Nanobody design against a glycosyltransferase family 2 protein from Streptococcus agalactiae

Target sequence: MEKRILVSIIIPIYNSEAYLKECVQSVLQQTHPLIEVILIDDGSTDNSGGICDNLSQEDNRILVFHKKNGGVSSARNLGLDKSTGEFITFVDSDDFVAPNMIEIMLKNLITENADIAEV

Starting nanobody, numbered sequentially along the chain: EVQLVESGGGLVQPGGSLRLSCTASGMKFSTNFMGWYRQAPGNQRELAATIDSLGYPDYADSVKGRFTISRDKNTVYLQMNSLKPEDTAVYYCHLEEYYGGRLDSEYWGQGTQVTVSS

The predicted pose of the binder on its target:
């Protein structure tokens, strides 16, 4: 299918140190190879910001941005501003996603000629 | 610098099999596609098979069911079964490397001749 399409995956983060690493690792294990993972640390007061920085050192597909706390909508908007993919989706920092999530999303979007879908 | 070294070509009768291999040295990035293109005399170079860095293959319609691409890290293999005279071509190893989701560079091997004739 469209394996050469870049997909941006935006993850807004606020005080998610317990779940964040597993969430991001599940996102990195997608069957679709061309992804950019945009981590928006929305002014976390726990170790979430540090975890984000460490993850970005381990995988060049991860971009990290830290901002003053402004709520999930403001974090999503910053993620949109930073994204460069042809398609964009959001993932909650406490979710664990299936390996074929992006692959299925792209097949559905291309087949139906639909707008960008959220997961 | 990246170098691609191909092997495994040759002369075979119709219905025969060959296995091509290609090893990439000097690869920089873990996100990449490796594969094989082929060019018969008088024709344009065309895709035969590709495989991504996660191991998922894609094939041209003309080779589906007869060719199998596989890889072990930086080495890609093309098992060619049920060979036909129409498969006669120079086969080129190909590498695309990506950084941050964008194409960084492309590389080509020197080519290995596959000839299918009685």
């Amino acid at each position: 299918m469209e394996k050469r399409i870049l997909v941006s995956i935006i993850i807004p983060i606020y005080n998610s140190e317990a779940y964040l690493k597993e969430c991001v690792q599940s996102v990195l294990q997608q069957t679709h190879p061309l992804i950019e993972v945009i981590l928006i640390d929305d002014g976390s007061t726990d170790n979430s910001g540090g975890i984000c920085d460490n993850l970005s050192q381990e995988d060049n597909r991860i971009l990290v941005f830290h901002k003053k706390n402004g709520g999930v909508s403001s974090a999503r908007n910053l993620g949109l501003d930073k994204s460069t993919g042809e398609f964009i989706t959001f993932v909650d920092s406490d979710d664990f996603v299936a390996p074929n999530m992006i692959e299925i999303m792209l097949k559905n979007l291309i087949t139906e000629n639909a707008d960008i879908a959220e997961v | 610098e990246v170098q691609l070294v191909e092997s495994g070509g040759g002369l075979v009768q119709p219905g025969g099999s060959l296995r091509l291999s290609c090893t990439a040295s000097g690869m920089k990035f873990s996100t990449n596609f490796m594969g094989w293109y082929r060019q018969a005399p008088g024709n344009q170079r065309e895709l035969a098979a590709t495989i991504d860095s996660l191991g998922y293959p894609d094939y041209a319609d003309s080779v589906k069911g007869r060719f199998t691409i596989s890889r072990d890290k930086n080495t890609v293999y093309l098992q060619m079964n049920s060979l036909k005279p129409e498969d006669t071509a120079v086969y080129y190893c190909h590498l695309e490397e990506y950084y941050g989701g964008r194409l960084d560079s492309e590389y080509w091997g020197q080519g290995t001749q596959v000839t299918v004739s009685s």

All structures and binding changes here are computed predictions, not laboratory measurements.

1. Problem: In the starting design, our reference, CDR3 residue Tyr98 rests against target Leu34. Would Y98I be a predicted gain or loss for binding? Solution: A large loss, and the reference stands. The model cannot place this candidate confidently. Isoleucine is hydrophobic, but its short, branched shape probably cannot replace a flat ring.

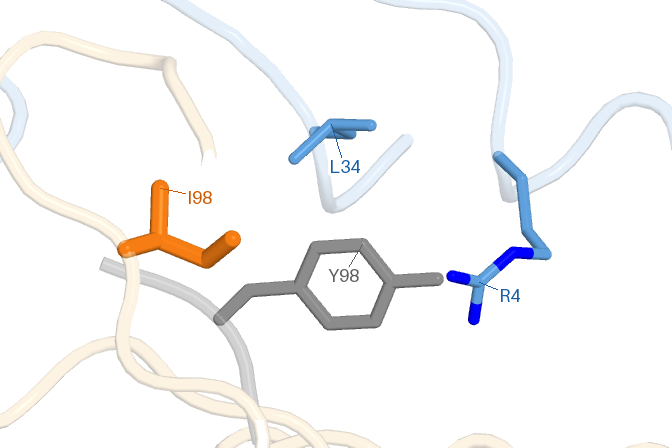
Y98I near target Arg4 and Leu34, with the old side chain gray, the new one orange and target residues blue. These views use one predicted model apiece and draw its polar contacts as dashes; the description keeps to bonds found in a majority of the models.

2. Problem: Binder Thr31 (CDR1) grazes target Pro33, Leu34 and Arg61, binder Leu54 (CDR2) lies against target Thr31, and binder Tyr98 meets target Leu34. Would T31I, L54M and Y98W together strengthen the modelled grip? Solution: No, they weaken it greatly and are dropped. No reliable complex emerges. Tryptophan may be too bulky, but the three swaps cannot be judged separately.

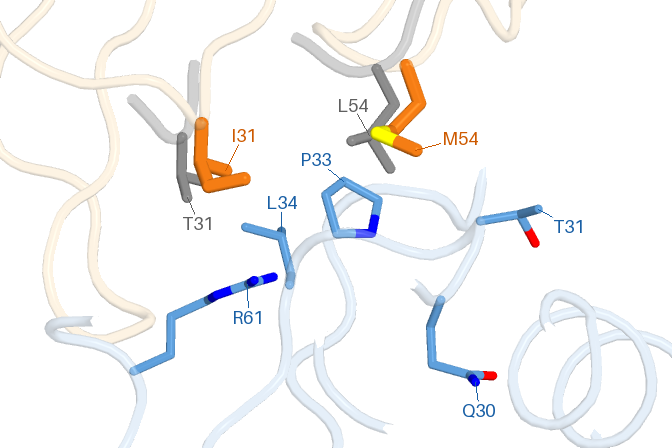
L54M and T31I near target Gln30, Thr31, Pro33, Leu34 and Arg61.

3. Problem: Binder Thr31 only brushes target Pro33, Leu34 and Arg61. Is the T31S candidate expected to bind better or worse than the reference? Solution: Far worse, so threonine stays. The binder's placement becomes uncertain. Such faint contacts do not explain this, though the missing methyl group might help shape CDR1.

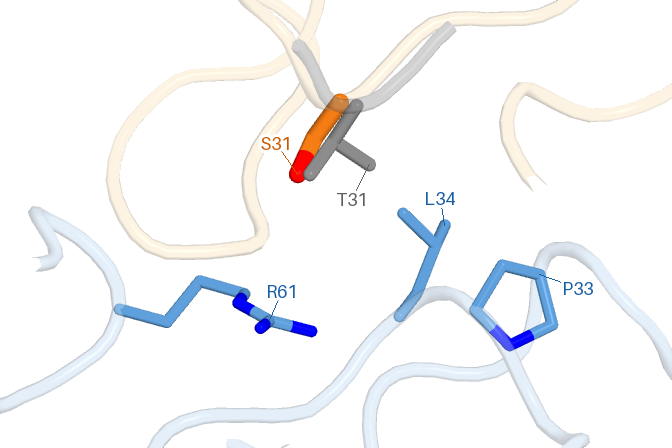
T31S near target Pro33, Leu34 and Arg61.

4. Problem: Y98L replaces the binder ring that leans on target Leu34. Is this candidate predicted to bind more tightly than the reference? Solution: No, much less tightly, and it is set aside. Again there is no dependable binding arrangement. With both leucine and isoleucine faring poorly, hydrophobicity alone seems insufficient here.

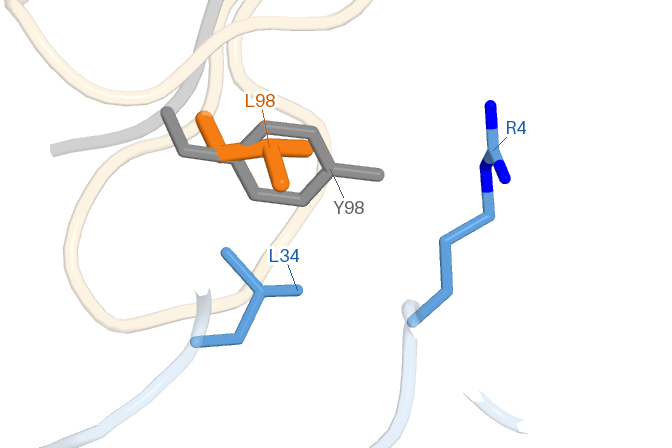
Y98L laid onto the earlier design's pose, near target Arg4 and Leu34.

5. Problem: Binder Arg102 (CDR3) hydrogen-bonds to target Thr84. Following R102H, how does computed binding compare with the reference? Solution: It is better, and this candidate becomes the reference. His102 keeps the hydrogen bond and adds packing against target Leu6. A compact ring with polar nitrogens probably suits this mixed polar and hydrophobic spot.

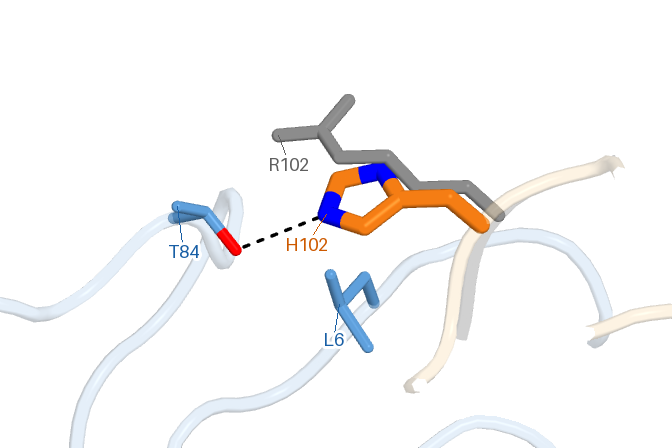
R102H near target Leu6 and Thr84.

6. Problem: In CDR2, Ser53 has no lasting target contact, Leu54 lies against target Thr31 and Pro33, and Tyr56 also meets target Thr31. Would S53D, L54K and Y56G be a predicted gain or loss? Solution: A gain, and all three enter the reference. Binder Asp53 grazes target Pro33, while binder Lys54 packs against target Gln30 and Thr31, despite the like charge of target Arg61 nearby. Binder Gly56 makes a backbone hydrogen bond to target Lys3. Removing the ring may let the loop approach more closely, but no swap earns the credit alone.

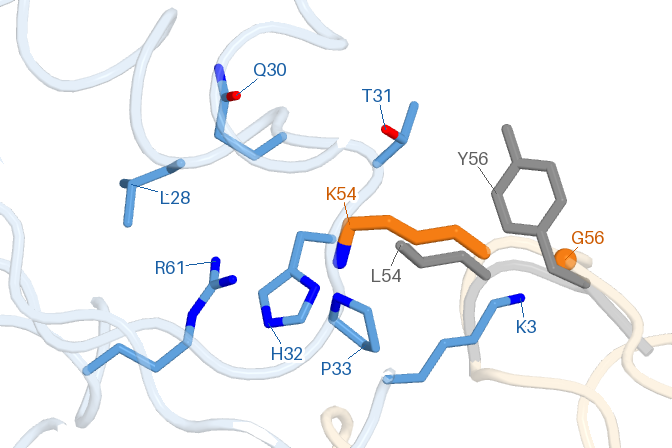
L54K and Y56G near target Lys3, Gln30, Thr31, Pro33 and Arg61.

7. Problem: Y98F removes the hydroxyl from the binder ring touching target Leu34. Would it strengthen the modelled grip? Solution: No, binding stays roughly where it was, and Tyr98 is retained. Phenylalanine still covers target Leu34, although binder Gly56 loses its bond to target Lys3. The ring appears to matter more than the hydroxyl.

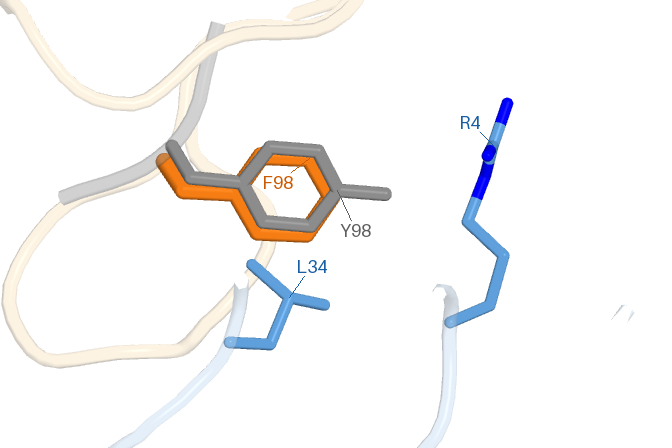
Y98F near target Arg4 and Leu34.

8. Problem: Binder Asp52 (CDR2) forms a salt bridge with target Lys3 and touches target Pro33. In CDR3, Glu96 pairs with target Arg4 and Tyr99 rests on target Asn60. Is a candidate with D52Y, E96L and Y99D expected to bind better or worse? Solution: Far worse, and the reference holds. No trustworthy complex is found. Removing two acidic partners of a basic target loop plausibly contributes, but the swaps' effects are entangled.

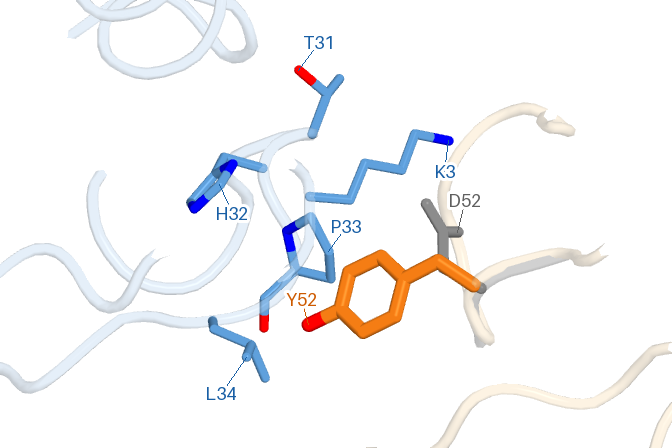
D52Y laid onto the earlier design's pose, near target Lys3, Thr31, Pro33 and Leu34.

9. Problem: Binder Asp52 contacts target Lys3 and Pro33, binder Lys54 lies along target Gln30 and Thr31 near Arg61, and the binder's Gly56 backbone bonds to target Lys3. Do D52T, K54L and G56Y give tighter predicted binding? Solution: No, much looser, so none is kept. Binder Thr52 retains only target Pro33, Leu54 merely skims target Gln30, and Tyr56 returns to target Thr31. Both links to target Lys3 vanish, as does a hydrogen bond from binder Thr50 to target Arg4. CDR2 probably sits less well, though no single swap can be blamed.

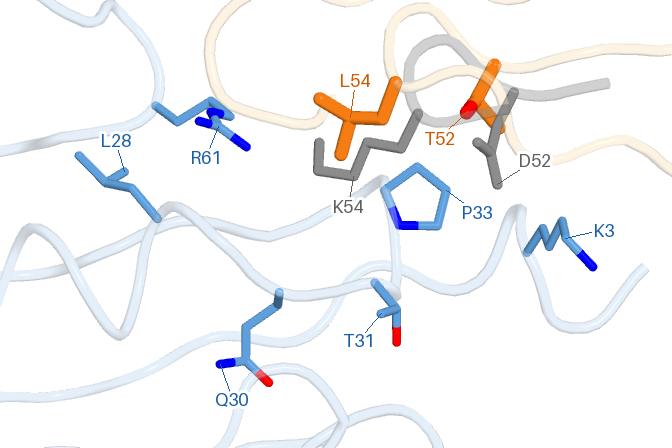
K54L and D52T near target Lys3, Gln30, Thr31, Pro33 and Arg61.

10. Problem: Binder Asp52 pairs with target Lys3 and packs against target Pro33. Following D52L alone, how does computed binding compare? Solution: It is far worse, and the swap is discarded. Leucine touches target Pro33 but forms no salt bridge, and binder Lys54 leaves target Gln30, Thr31 and Arg61. A bulky hydrophobic side chain here may displace the loop.

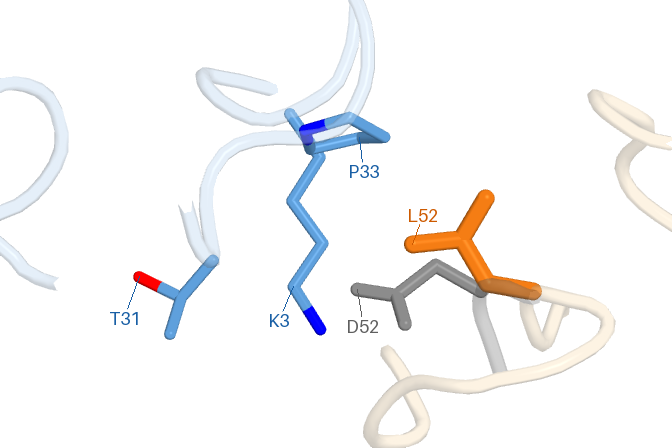
D52L near target Lys3, Thr31 and Pro33.

11. Problem: Binder Asp52 contacts target Lys3 and Pro33, binder Pro57 (CDR2) grazes target Lys3, and binder Tyr99 meets target Asn60. Would D52Y, P57D and Y99K be a predicted gain or loss? Solution: A large loss, leaving the reference unchanged. Binder Tyr52 packs against target Lys3 and Pro33 and hydrogen-bonds to target Arg4. Binder Asp57 still only grazes target Lys3, and Lys99 finds no steady partner. Binder Gly55 and His102 gain contacts, but binder Phe33 loses target Lys3, Thr50 loses target Arg4, and Lys54 loses target Gln30. These swaps seem to trade away better contacts than they add.

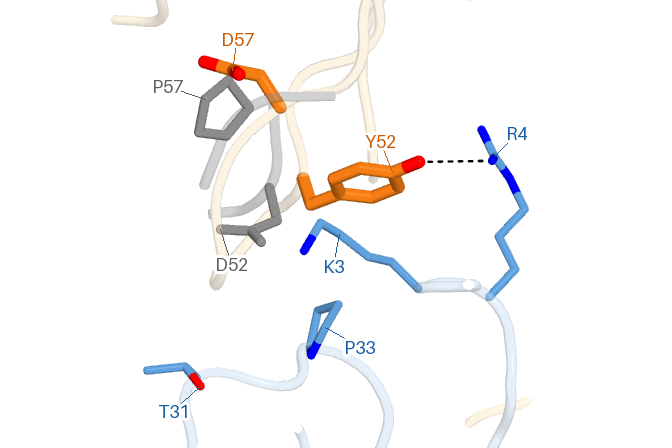
D52Y and P57D near target Lys3, Arg4, Thr31 and Pro33.

12. Problem: Binder Asp52 holds target Lys3 and Pro33, binder Pro57 brushes target Lys3, and binder Glu106 (CDR3) has no stable contact. Would D52S, P57A and E106D strengthen the modelled grip? Solution: Yes, and this candidate becomes the reference. Binder Ser52 keeps target Pro33 without the salt bridge, while Ala57 and Asp106 touch as little as their predecessors. Binder Lys54 trades target Gln30 for Pro33, and binder Gly56 loses its hydrogen bond. The contacts do not explain the gain or assign it to one swap, but they suggest that position 52 can forgo its charge if it stays very small.

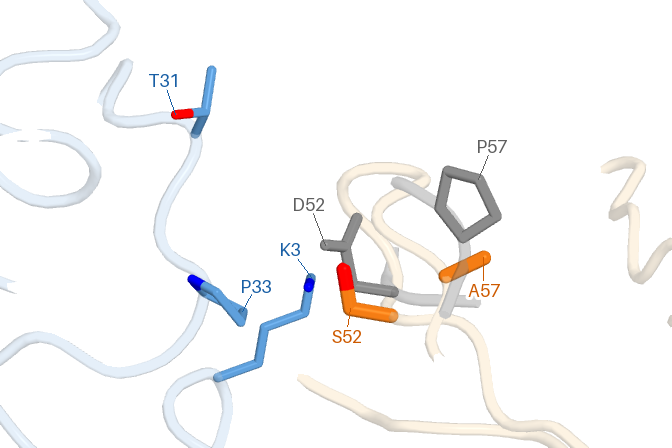
D52S and P57A near target Lys3, Thr31 and Pro33.

13. Problem: Binder Phe33 (CDR1) nestles among target Lys3, Arg4, Pro33 and Leu34. Is the F33M candidate expected to bind better or worse? Solution: Far worse, so phenylalanine remains. The model settles on no convincing placement. Flexible methionine probably cannot supply the broad, rigid face that spans these two target segments.

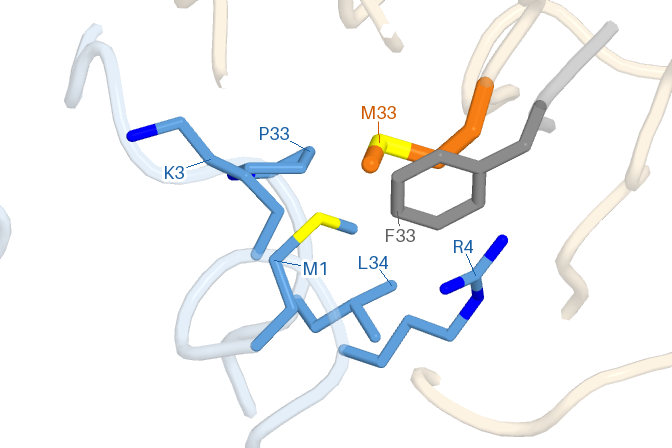
F33M near target Lys3, Arg4, Pro33 and Leu34.

14. Problem: Binder Gly56 now only skims target Lys3. Is the G56S candidate predicted to bind more tightly? Solution: No, less tightly, and glycine stays. Serine packs against target Lys3 and hydrogen-bonds to it, but binder Asp58 loses its salt bridge to that lysine, and binder Lys54 comes off target Thr31 and Pro33. The new bond apparently costs more than it returns.

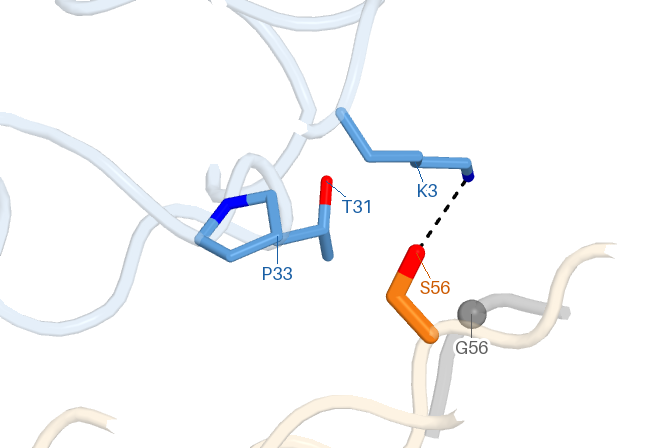
G56S near target Lys3, Thr31 and Pro33.

15. Problem: Binder Asp58 (CDR2) touches target Met1 and Lys3, forming a salt bridge with the lysine. Following D58W, how does computed binding compare? Solution: It is far worse, and the reference stands. Tryptophan packs against target Lys3 but loses both the bridge and target Met1. Extra surface seems a poor substitute for complementary charge.

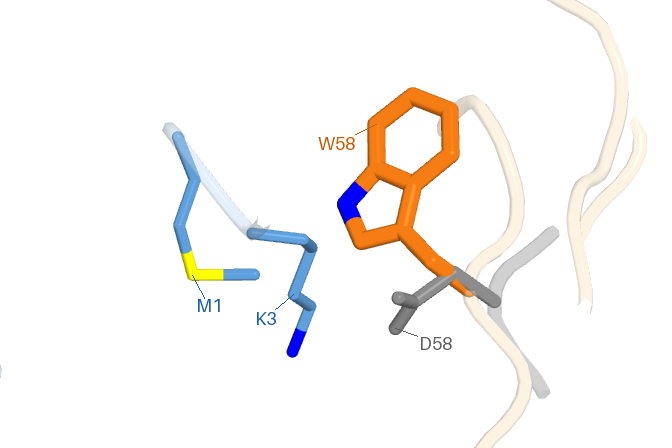
D58W near target Met1 and Lys3.

16. Problem: D58S puts a small, neutral side chain in place of the binder aspartate that contacts target Met1 and pairs with target Lys3. Would it be a predicted gain or loss? Solution: A large loss, so Asp58 is kept. The binder cannot be positioned with confidence. Since small and large neutral replacements both fare badly, the negative charge is probably what matters.

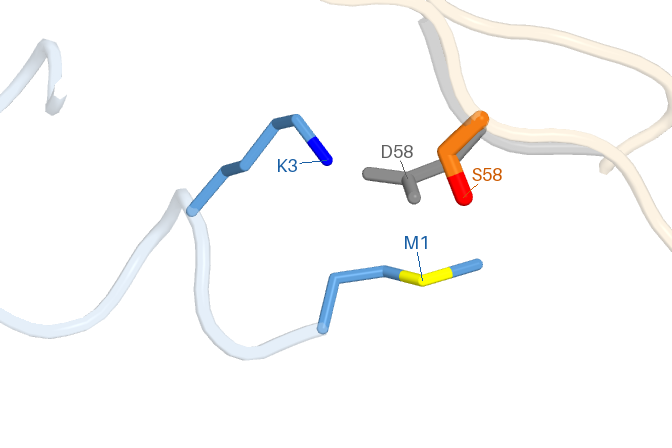
D58S laid onto the earlier design's pose, near target Met1 and Lys3.

The best design is candidate 12, carrying D52S, S53D, L54K, Y56G, P57A, R102H and E106D. Its interface is confidently modelled, and it is predicted to bind far better than the start.

Final sequence: EVQLVESGGGLVQPGGSLRLSCTASGMKFSTNFMGWYRQAPGNQRELAATISDKGGADYADSVKGRFTISRDKNTVYLQMNSLKPEDTAVYYCHLEEYYGGHLDSDYWGQGTQVTVSS

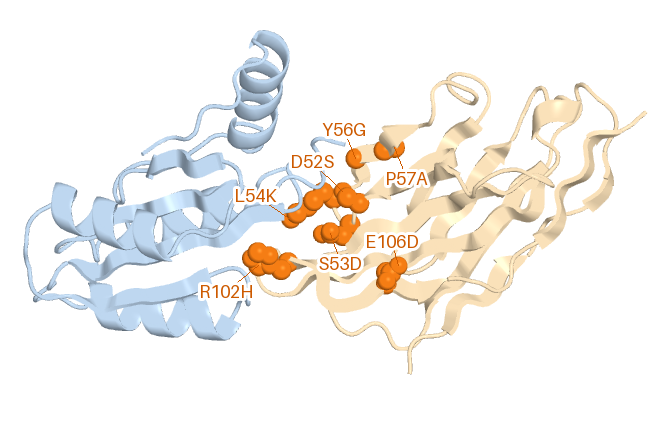
The final complex, with the target pale blue, the binder pale orange and side chains that differ from the start as orange spheres.

For this target, the predictions favor aromatic packing beside acidic partners for a basic loop. Binder Phe33 spans target Lys3, Arg4, Pro33 and Leu34, and binder position 98 wants tyrosine or phenylalanine against target Leu34. Binder Asp58 pairs with target Lys3, while binder Glu96 and Thr50 engage target Arg4, though neither of those two is tested alone. Binder His102 serves both target Leu6 and Thr84, and binder Tyr99 and the Gly100 backbone meet target Asn60.

In CDR2, the predictions favor a compact loop with Ser52 and Gly56, and with Lys54 lying against target Thr31 and Pro33, although these residues arrive in combinations. They disfavor aliphatic replacements at binder positions 33 and 98, bulk at 52, a side chain at 56, loss of the charge at 58, and trimming binder Thr31 to serine.